Editing a nanobody against the Stabilin-1 Link domain

Stabilin-1 is a scavenger receptor, and the target here was the Link domain of the mouse protein. The modelled binding site lay almost entirely on loops, with a small contribution from a helix.

The target sequence: GVFHIQATSGPYGLTFSEAKEACEGQGAVLASLPQLSAAQQLGFHVCFVGWLANGSAAHPVVTPAADCGNNRVGVVSLGVRKNLSELWDAYCYR

The starting binder, a nanobody: QVQLVESGGALVQPGGSLRLSCAASGFTFSTAVMRWYRQAPGKEREWVAGIQGIGYPKSYEDSVEGRFTISRDDARNTVYLQMNSLKPEDTAVYYCAALVRLGLRDKELYWGQGTQVTVSS

Structure prediction before any mutation:
């Protein structure tokens, strides 16, 4: 299934390539948007934005709040990132 | 040279409020991930809150969510922590931290000196 990981230094510490490597170190791969969406529909809720396989940054929201999903429900996406050196968390799939 | 200078720590009564500030210099503030940590006596330093360089998203440790608000003012190179409904367990030295990219693959976490917050009747 889908799971969330962070850099050892704390939240929002992984570039896209580091996120890919971090998932691989857990025996997983970066999650796809459809995989994250399916997990969200089953109750997966995380208030941290993370990398997905297509280079987008997003997070799954079941319980919306101003500080979590900006009051939206579903997979809240910032879109495909132009700068893959931005620092986010990661969503992995195993 | 990276510098982070915290201020605003004080002695307050339970239920009170404080606003901490952290003035930053020596790095590109607008792209840095800014964080607050705290360390209570005899405990390990723990992450409290974070804010991404683009101002969204903000994130919080569960025990402070709903009570603490992180914000940033890029024009003043300053990050803030608004602390409401303070409890004795919030007593700690609060540290500002910046996660700064130094090169192609190098990142460094920089720390301020800390500011003491004491919540006591």
């Amino acid at each position: 299934g889908v799971f969330h990981i962070q850099a050892t230094s704390g939240p929002y510490g992984l570039t896209f390539s580091e996120a890919k490597e971090a998932c691989e170190g857990q025996g997983a791969v970066l999650a796809s948007l459809p995989q994250l969406s399916a997990a969200q529909q089953l109750g997966f809720h995380v208030c941290f934005v993370g990398w997905l396989a297509n280079g987008s940054a997003a997070h799954p929201v079941v319980t919306p709040a101003a500080d979590c999903g900006n009051n939206r429900v579903g997979v809240v996406s910032l879109g495909v990132r132009k700068n893959l050196s931005e620092l986010w968390d990661a969503y992995c799939y195993r | 040279q990276v510098q982070l200078v915290e201020s605003g720590g004080a002695l307050v009564q339970p239920g009170g409020s404080l606003r901490l500030s952290c003035a930053a210099s020596g790095f590109t503030f607008s792209t840095a991930v800014m964080r607050w940590y705290r360390q209570a006596p005899g405990k390990e330093r723990e992450w409290v809150a974070g804010i991404q360089g683009i101002g969204y998203p903000k994130s919080y440790e569960d025990s402070v969510e709903g009570r603490f608000t992180i914000s940033r003012d890029d024009a003043r190179n300053t990050v803030y922590l608004q602390m409401n409904s303070l409890k004795p367990e919030d007593t700690a030295v609060y540290y500002c931290a910046a996660l700064v990219r130094l090169g192609l693959r190098d990142k460094e976490l920089y720390w301020g000196q800390g500011t003491q917050v004491t919540v006591s009747s």

Nothing was measured in a lab, so every structure and every effect on binding below is a model's prediction. Each mutant was made from the running best and compared with it. Residues are numbered sequentially along each chain, without an antibody numbering scheme.

The first mutant carried Y56S, in the binder's CDR2 loop. The starting design could not be placed on the target with confidence, so the tyrosine's contacts were unknown. After Y56S, the binder showed a predicted gain in affinity, and this mutant became the running best. The serine made no consistent contact with the target, so the contacts did not explain the gain.

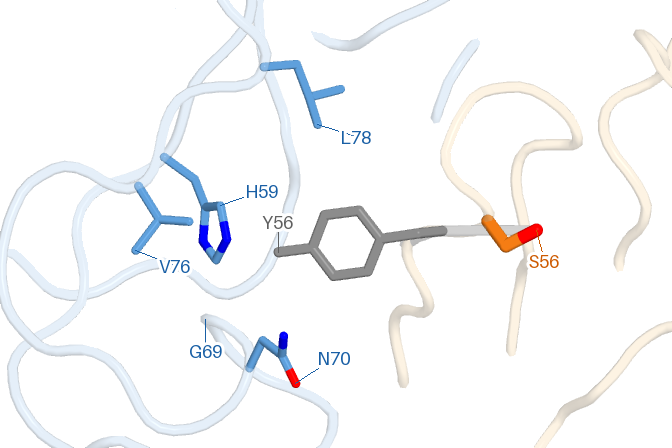
Y56S near target H59, G69, N70, V76 and L78, with the old side chain in gray, the new one in orange and target residues in blue. Only one of the repeated predictions is pictured each time, with dashes for its possible hydrogen bonds; the text goes by what most predictions agree on, which may be fewer bonds.

The next mutant paired P57A in CDR2 with R101V in CDR3. The proline had rested against target V49 and W88, and the arginine against target L87. Together the edits made predicted binding no different, and neither was kept. A57 lay against target Y12 and W88, while V101 still touched target L87. Elsewhere, a new hydrogen bond to target S85 came with the loss of one to target G13 and of binder R35's packing on target P11, so small changes may have cancelled.

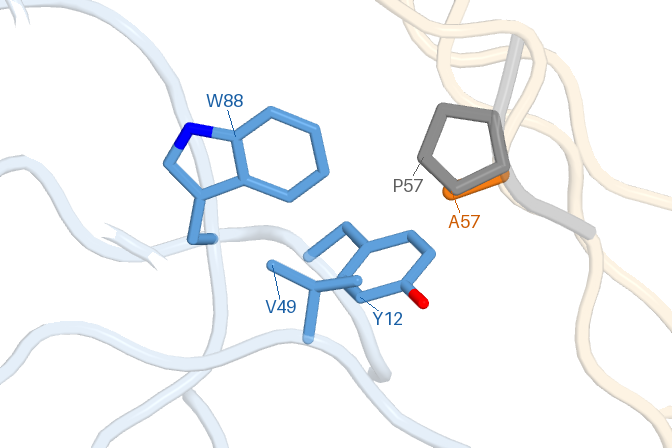
P57A with target Y12, V49 and W88.

P57A was then combined with T31S in CDR1, where the threonine had no lasting contact with the target. Modelled binding under this pair was improved, and both edits were carried forward. A57 again exchanged target V49 for Y12, binder K58 came to rest against target D67, and S31 stayed out of contact. Neither edit was tried alone, so neither could take the credit.

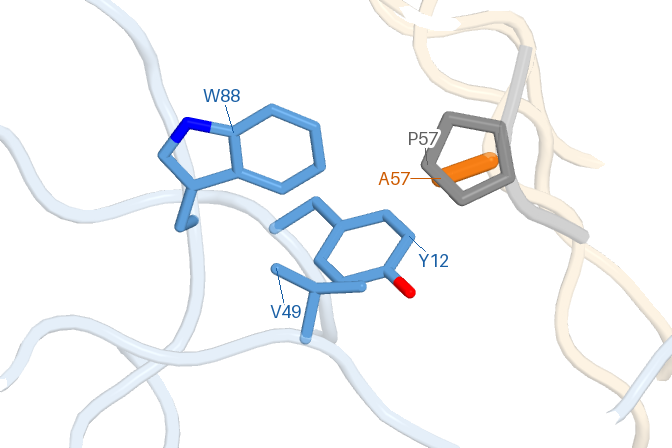
P57A, from the mutant that also carried T31S, with target Y12, V49 and W88.

A57F put an aromatic ring where the alanine's methyl group had touched target Y12 and W88. With it swapped in, the nanobody ended up a weaker binder in the model, and alanine stayed. The ring reached target V49, L78 and W88, but binder positions 57 and 59 stopped packing on target Y12. Binder K58 and Y60 also lost contacts with target D67, while binder E65 brought a like charge close to it. The rigid ring probably pushed this stretch of the binder out of position.

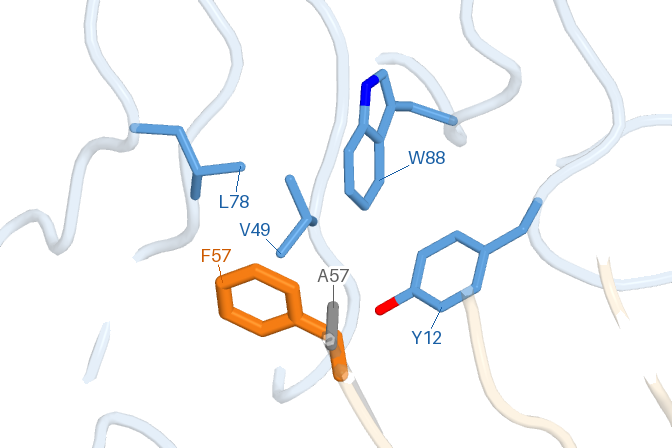
A57F with target Y12, V49, L78 and W88.

S56Y restored the original tyrosine in place of a serine that had no regular partner on the target. The edit appeared neutral for predicted binding, so serine remained. The tyrosine found no partner either, although binder R105 gained a salt bridge to target E21 and binder K58 stopped packing on target D67. Whatever serine had offered in the starting design, it no longer seemed necessary.

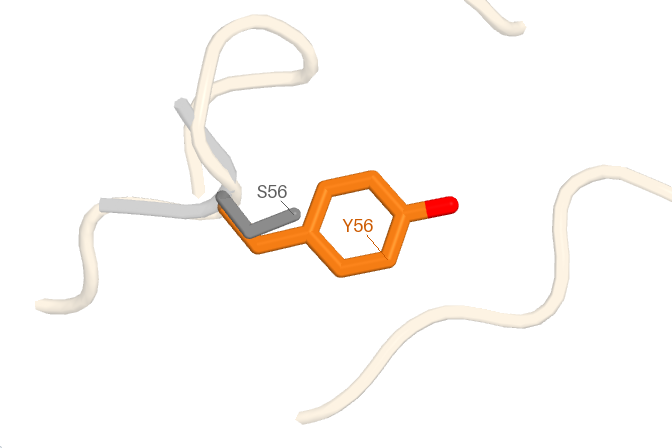
S56Y, with no target residue near enough to be drawn.

S59G removed a CDR2 side chain that had sat against target Y12 and F48. After this edit, computed affinity rose above that of the running best, and the glycine was kept. G59 only grazed those two rings, but the backbone of binder K58 now hydrogen bonded to target Y12, and binder R35 gained a hydrogen bond to target S9. Glycine's small size and flexibility may have let its surroundings settle into better hydrogen bonding geometry.

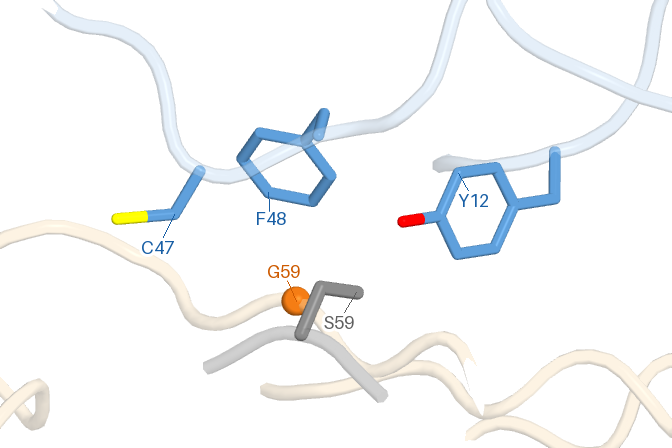
S59G with target Y12, C47 and F48.

R35F changed a CDR1 arginine that hydrogen bonded to the backbone of target S9, G10 and P11 and to the S9 side chain, while lying against G10 and P11. The edit made predicted binding much weaker and was dropped. Phenylalanine kept only the packing on target P11, and the hydrogen bonds from binder Y37 to target S9 and binder K58 to target Y12 disappeared too. Arginine can donate hydrogen bonds to several oxygens along an exposed loop, whereas a phenyl ring cannot, which probably accounted for the loss.

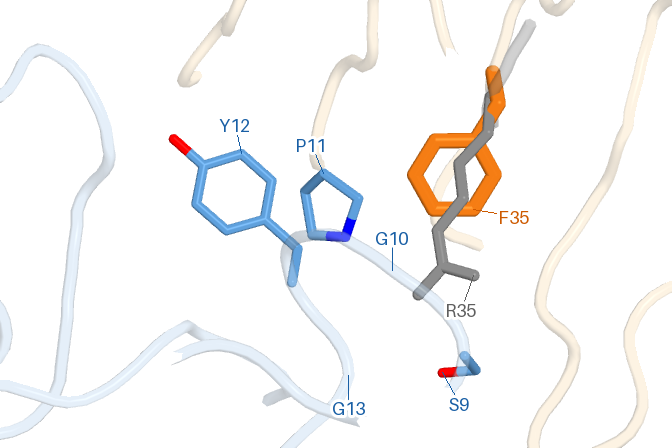
R35F with the target loop from S9 to G13.

A57E placed an acidic side chain where alanine touched target Y12 and W88. Predicted binding under A57E was preserved, and the running best was unchanged. The glutamate kept both contacts and added target V49, with nothing lost elsewhere. Position 57 therefore seemed able to take a longer, flexible side chain more easily than a bulky ring.

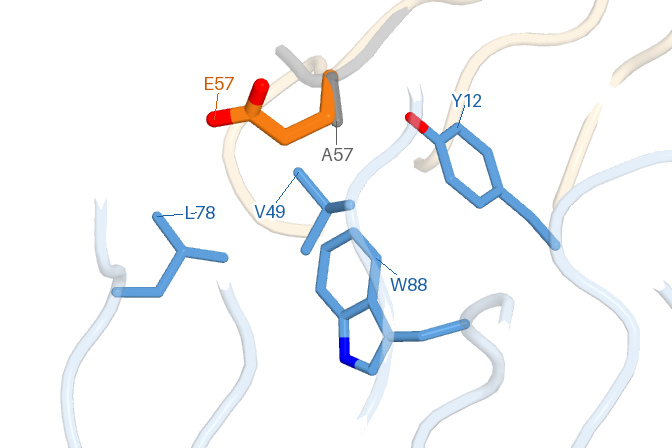
A57E with target Y12, V49, L78 and W88.

V33I added one carbon to a CDR1 valine nestled against target Y12 and L87. With isoleucine swapped in, the nanobody was predicted to be a weaker binder, so valine stayed. I33 touched the same residues, but nearby binder R35 lost its hydrogen bonds to the backbone of target S9 and G10, along with its packing on P11. The extra bulk may have crowded a spot that valine already filled.

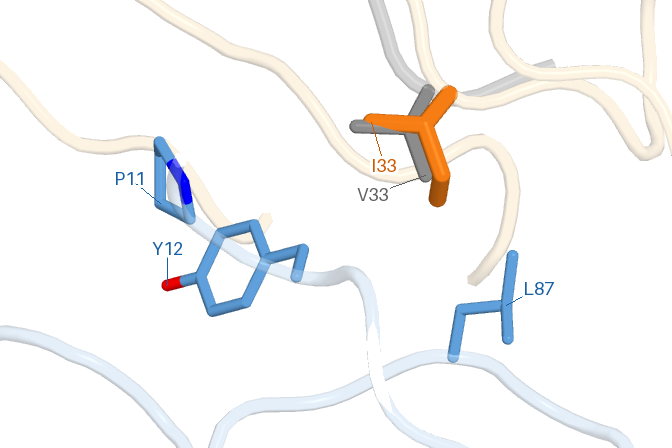
V33I with target P11, Y12 and L87.

G50I introduced a branched side chain at a CDR2 glycine that only brushed target P11 and Y12. In the model, it appeared to compromise binding severely, and it was not kept. Isoleucine did pack against both residues, and other new contacts formed around target Y12 and G13, but binder R35 lost its hold on target G10 and the S9 side chain. The likely reason was that the target loop needed the room glycine left open.

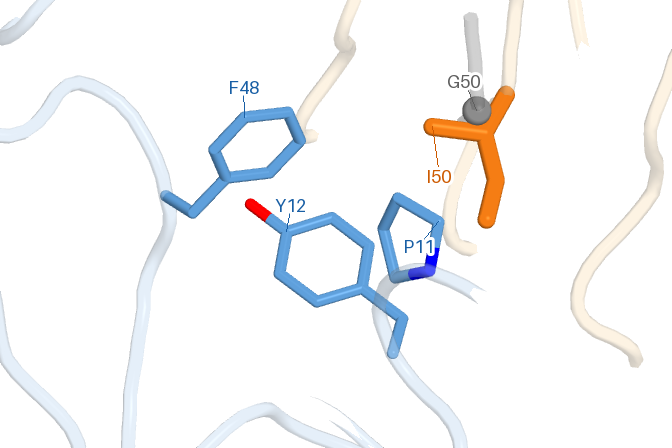
G50I with target P11, Y12 and F48.

K107R altered a CDR3 lysine that formed a salt bridge with target E18 and leaned on target L87. After the edit, predicted affinity was level with the running best, which kept its lysine. Arginine made both of the same contacts, suggesting that either long, positive side chain could serve. New polar contacts to target Q6, S17 and E21 came alongside losses at binder R35 and K58.

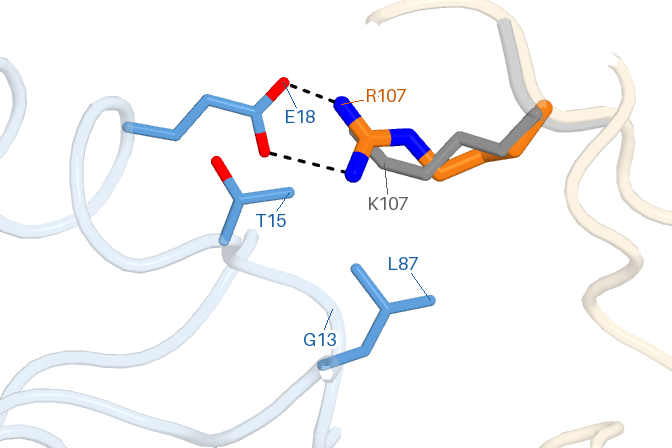
K107R with target G13, T15, E18 and L87.

L104S replaced a CDR3 leucine that just skimmed target S85. It made computed binding no different and was not carried forward. The serine had no persistent target contact, so the leucine's hydrophobic bulk had probably contributed little.

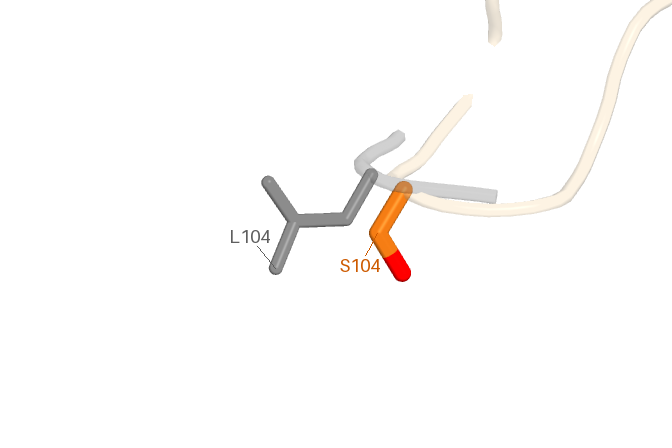
L104S, with no target residue near enough to be drawn.

Another mutant combined S31T, at a position without regular target contact, with K107R, at the lysine beside target E18 and L87. Modelled binding under the pair was preserved, and the running best stood. T31 remained out of contact, and R107 held the lysine's partners. Since K107R alone had also been neutral, the choice between serine and threonine at position 31 seemed unimportant in this background.

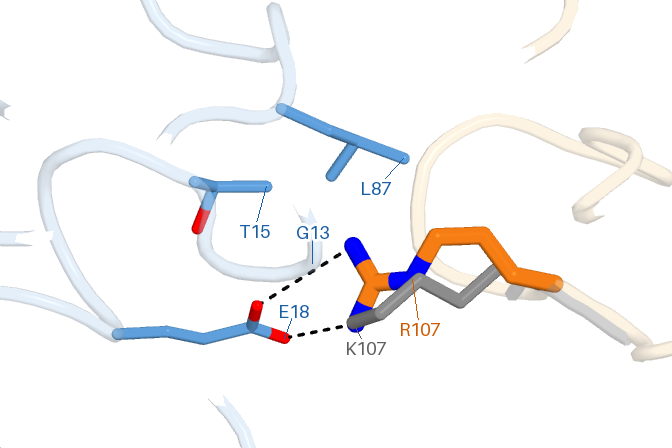
K107R, from the mutant that also carried S31T, with target G13, T15, E18 and L87.

L99Q put a polar amide in place of a CDR3 leucine that lay against target L87. With glutamine swapped in, the nanobody was predicted to bind much like the running best, and leucine was retained. Q99 left target L87 and hydrogen bonded to target S9, while binder R35 lost its hydrogen bonds to target S9 and G10. The glutamine may have made up for part of the arginine's role.

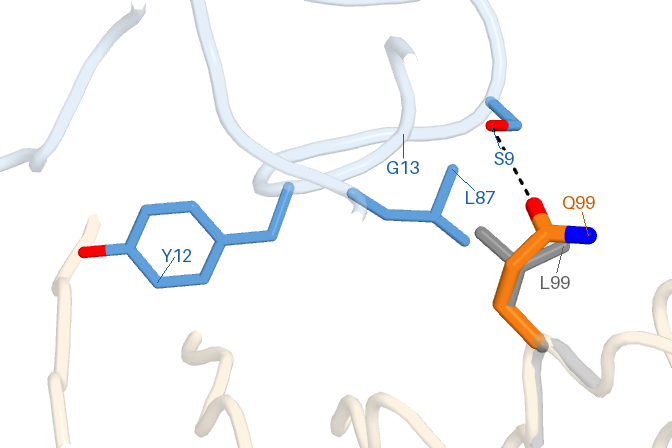
L99Q with target S9, Y12, G13 and L87.

The best design overall carried T31S, Y56S, P57A and S59G. It was predicted to bind far better than the start, although its modelled interface was only moderately confident.

Its sequence: QVQLVESGGALVQPGGSLRLSCAASGFTFSSAVMRWYRQAPGKEREWVAGIQGIGSAKGYEDSVEGRFTISRDDARNTVYLQMNSLKPEDTAVYYCAALVRLGLRDKELYWGQGTQVTVSS

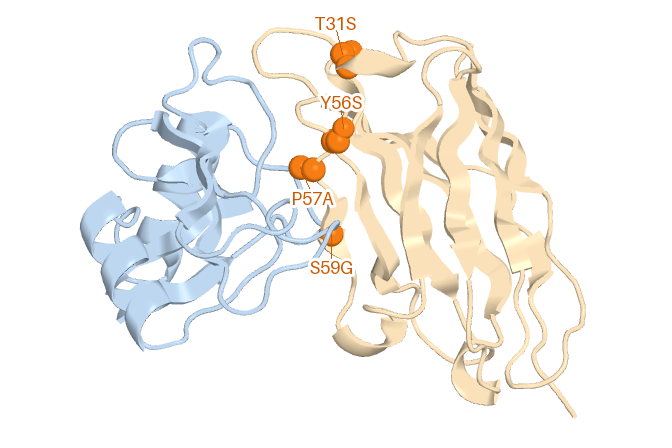
The whole final complex, with the target in pale blue, the binder in pale orange and the side chains that differ from the start as orange spheres.

Against this target, the predictions favored a binder that hydrogen bonded to the loop from S9 to P11 and packed closely around Y12, L87 and W88. Binder R35 was central to the hydrogen bonding, supported by framework Y37. The packing came from binder V33, Q52, I54, A57, L99 and R101, with binder W47 covering target P11 and F48. Positive side chains met the target's acids, binder K107 pairing with target E18 and binder K58 with target D67, which also hydrogen bonded to binder Y60. Binder positions 37, 47, 52, 54, 58 and 60 were never edited, so their roles rested on the modelled structure alone.

On the binder, the predictions favored arginine at 35, glycine at 50 and 59, and valine over isoleucine at 33. They accepted alanine or glutamate at 57, lysine or arginine at 107, and polar replacements at 99 and 104. They argued against phenylalanine at 35 or 57 and against extra bulk at 33 or 50, even where the larger side chain made new contacts of its own.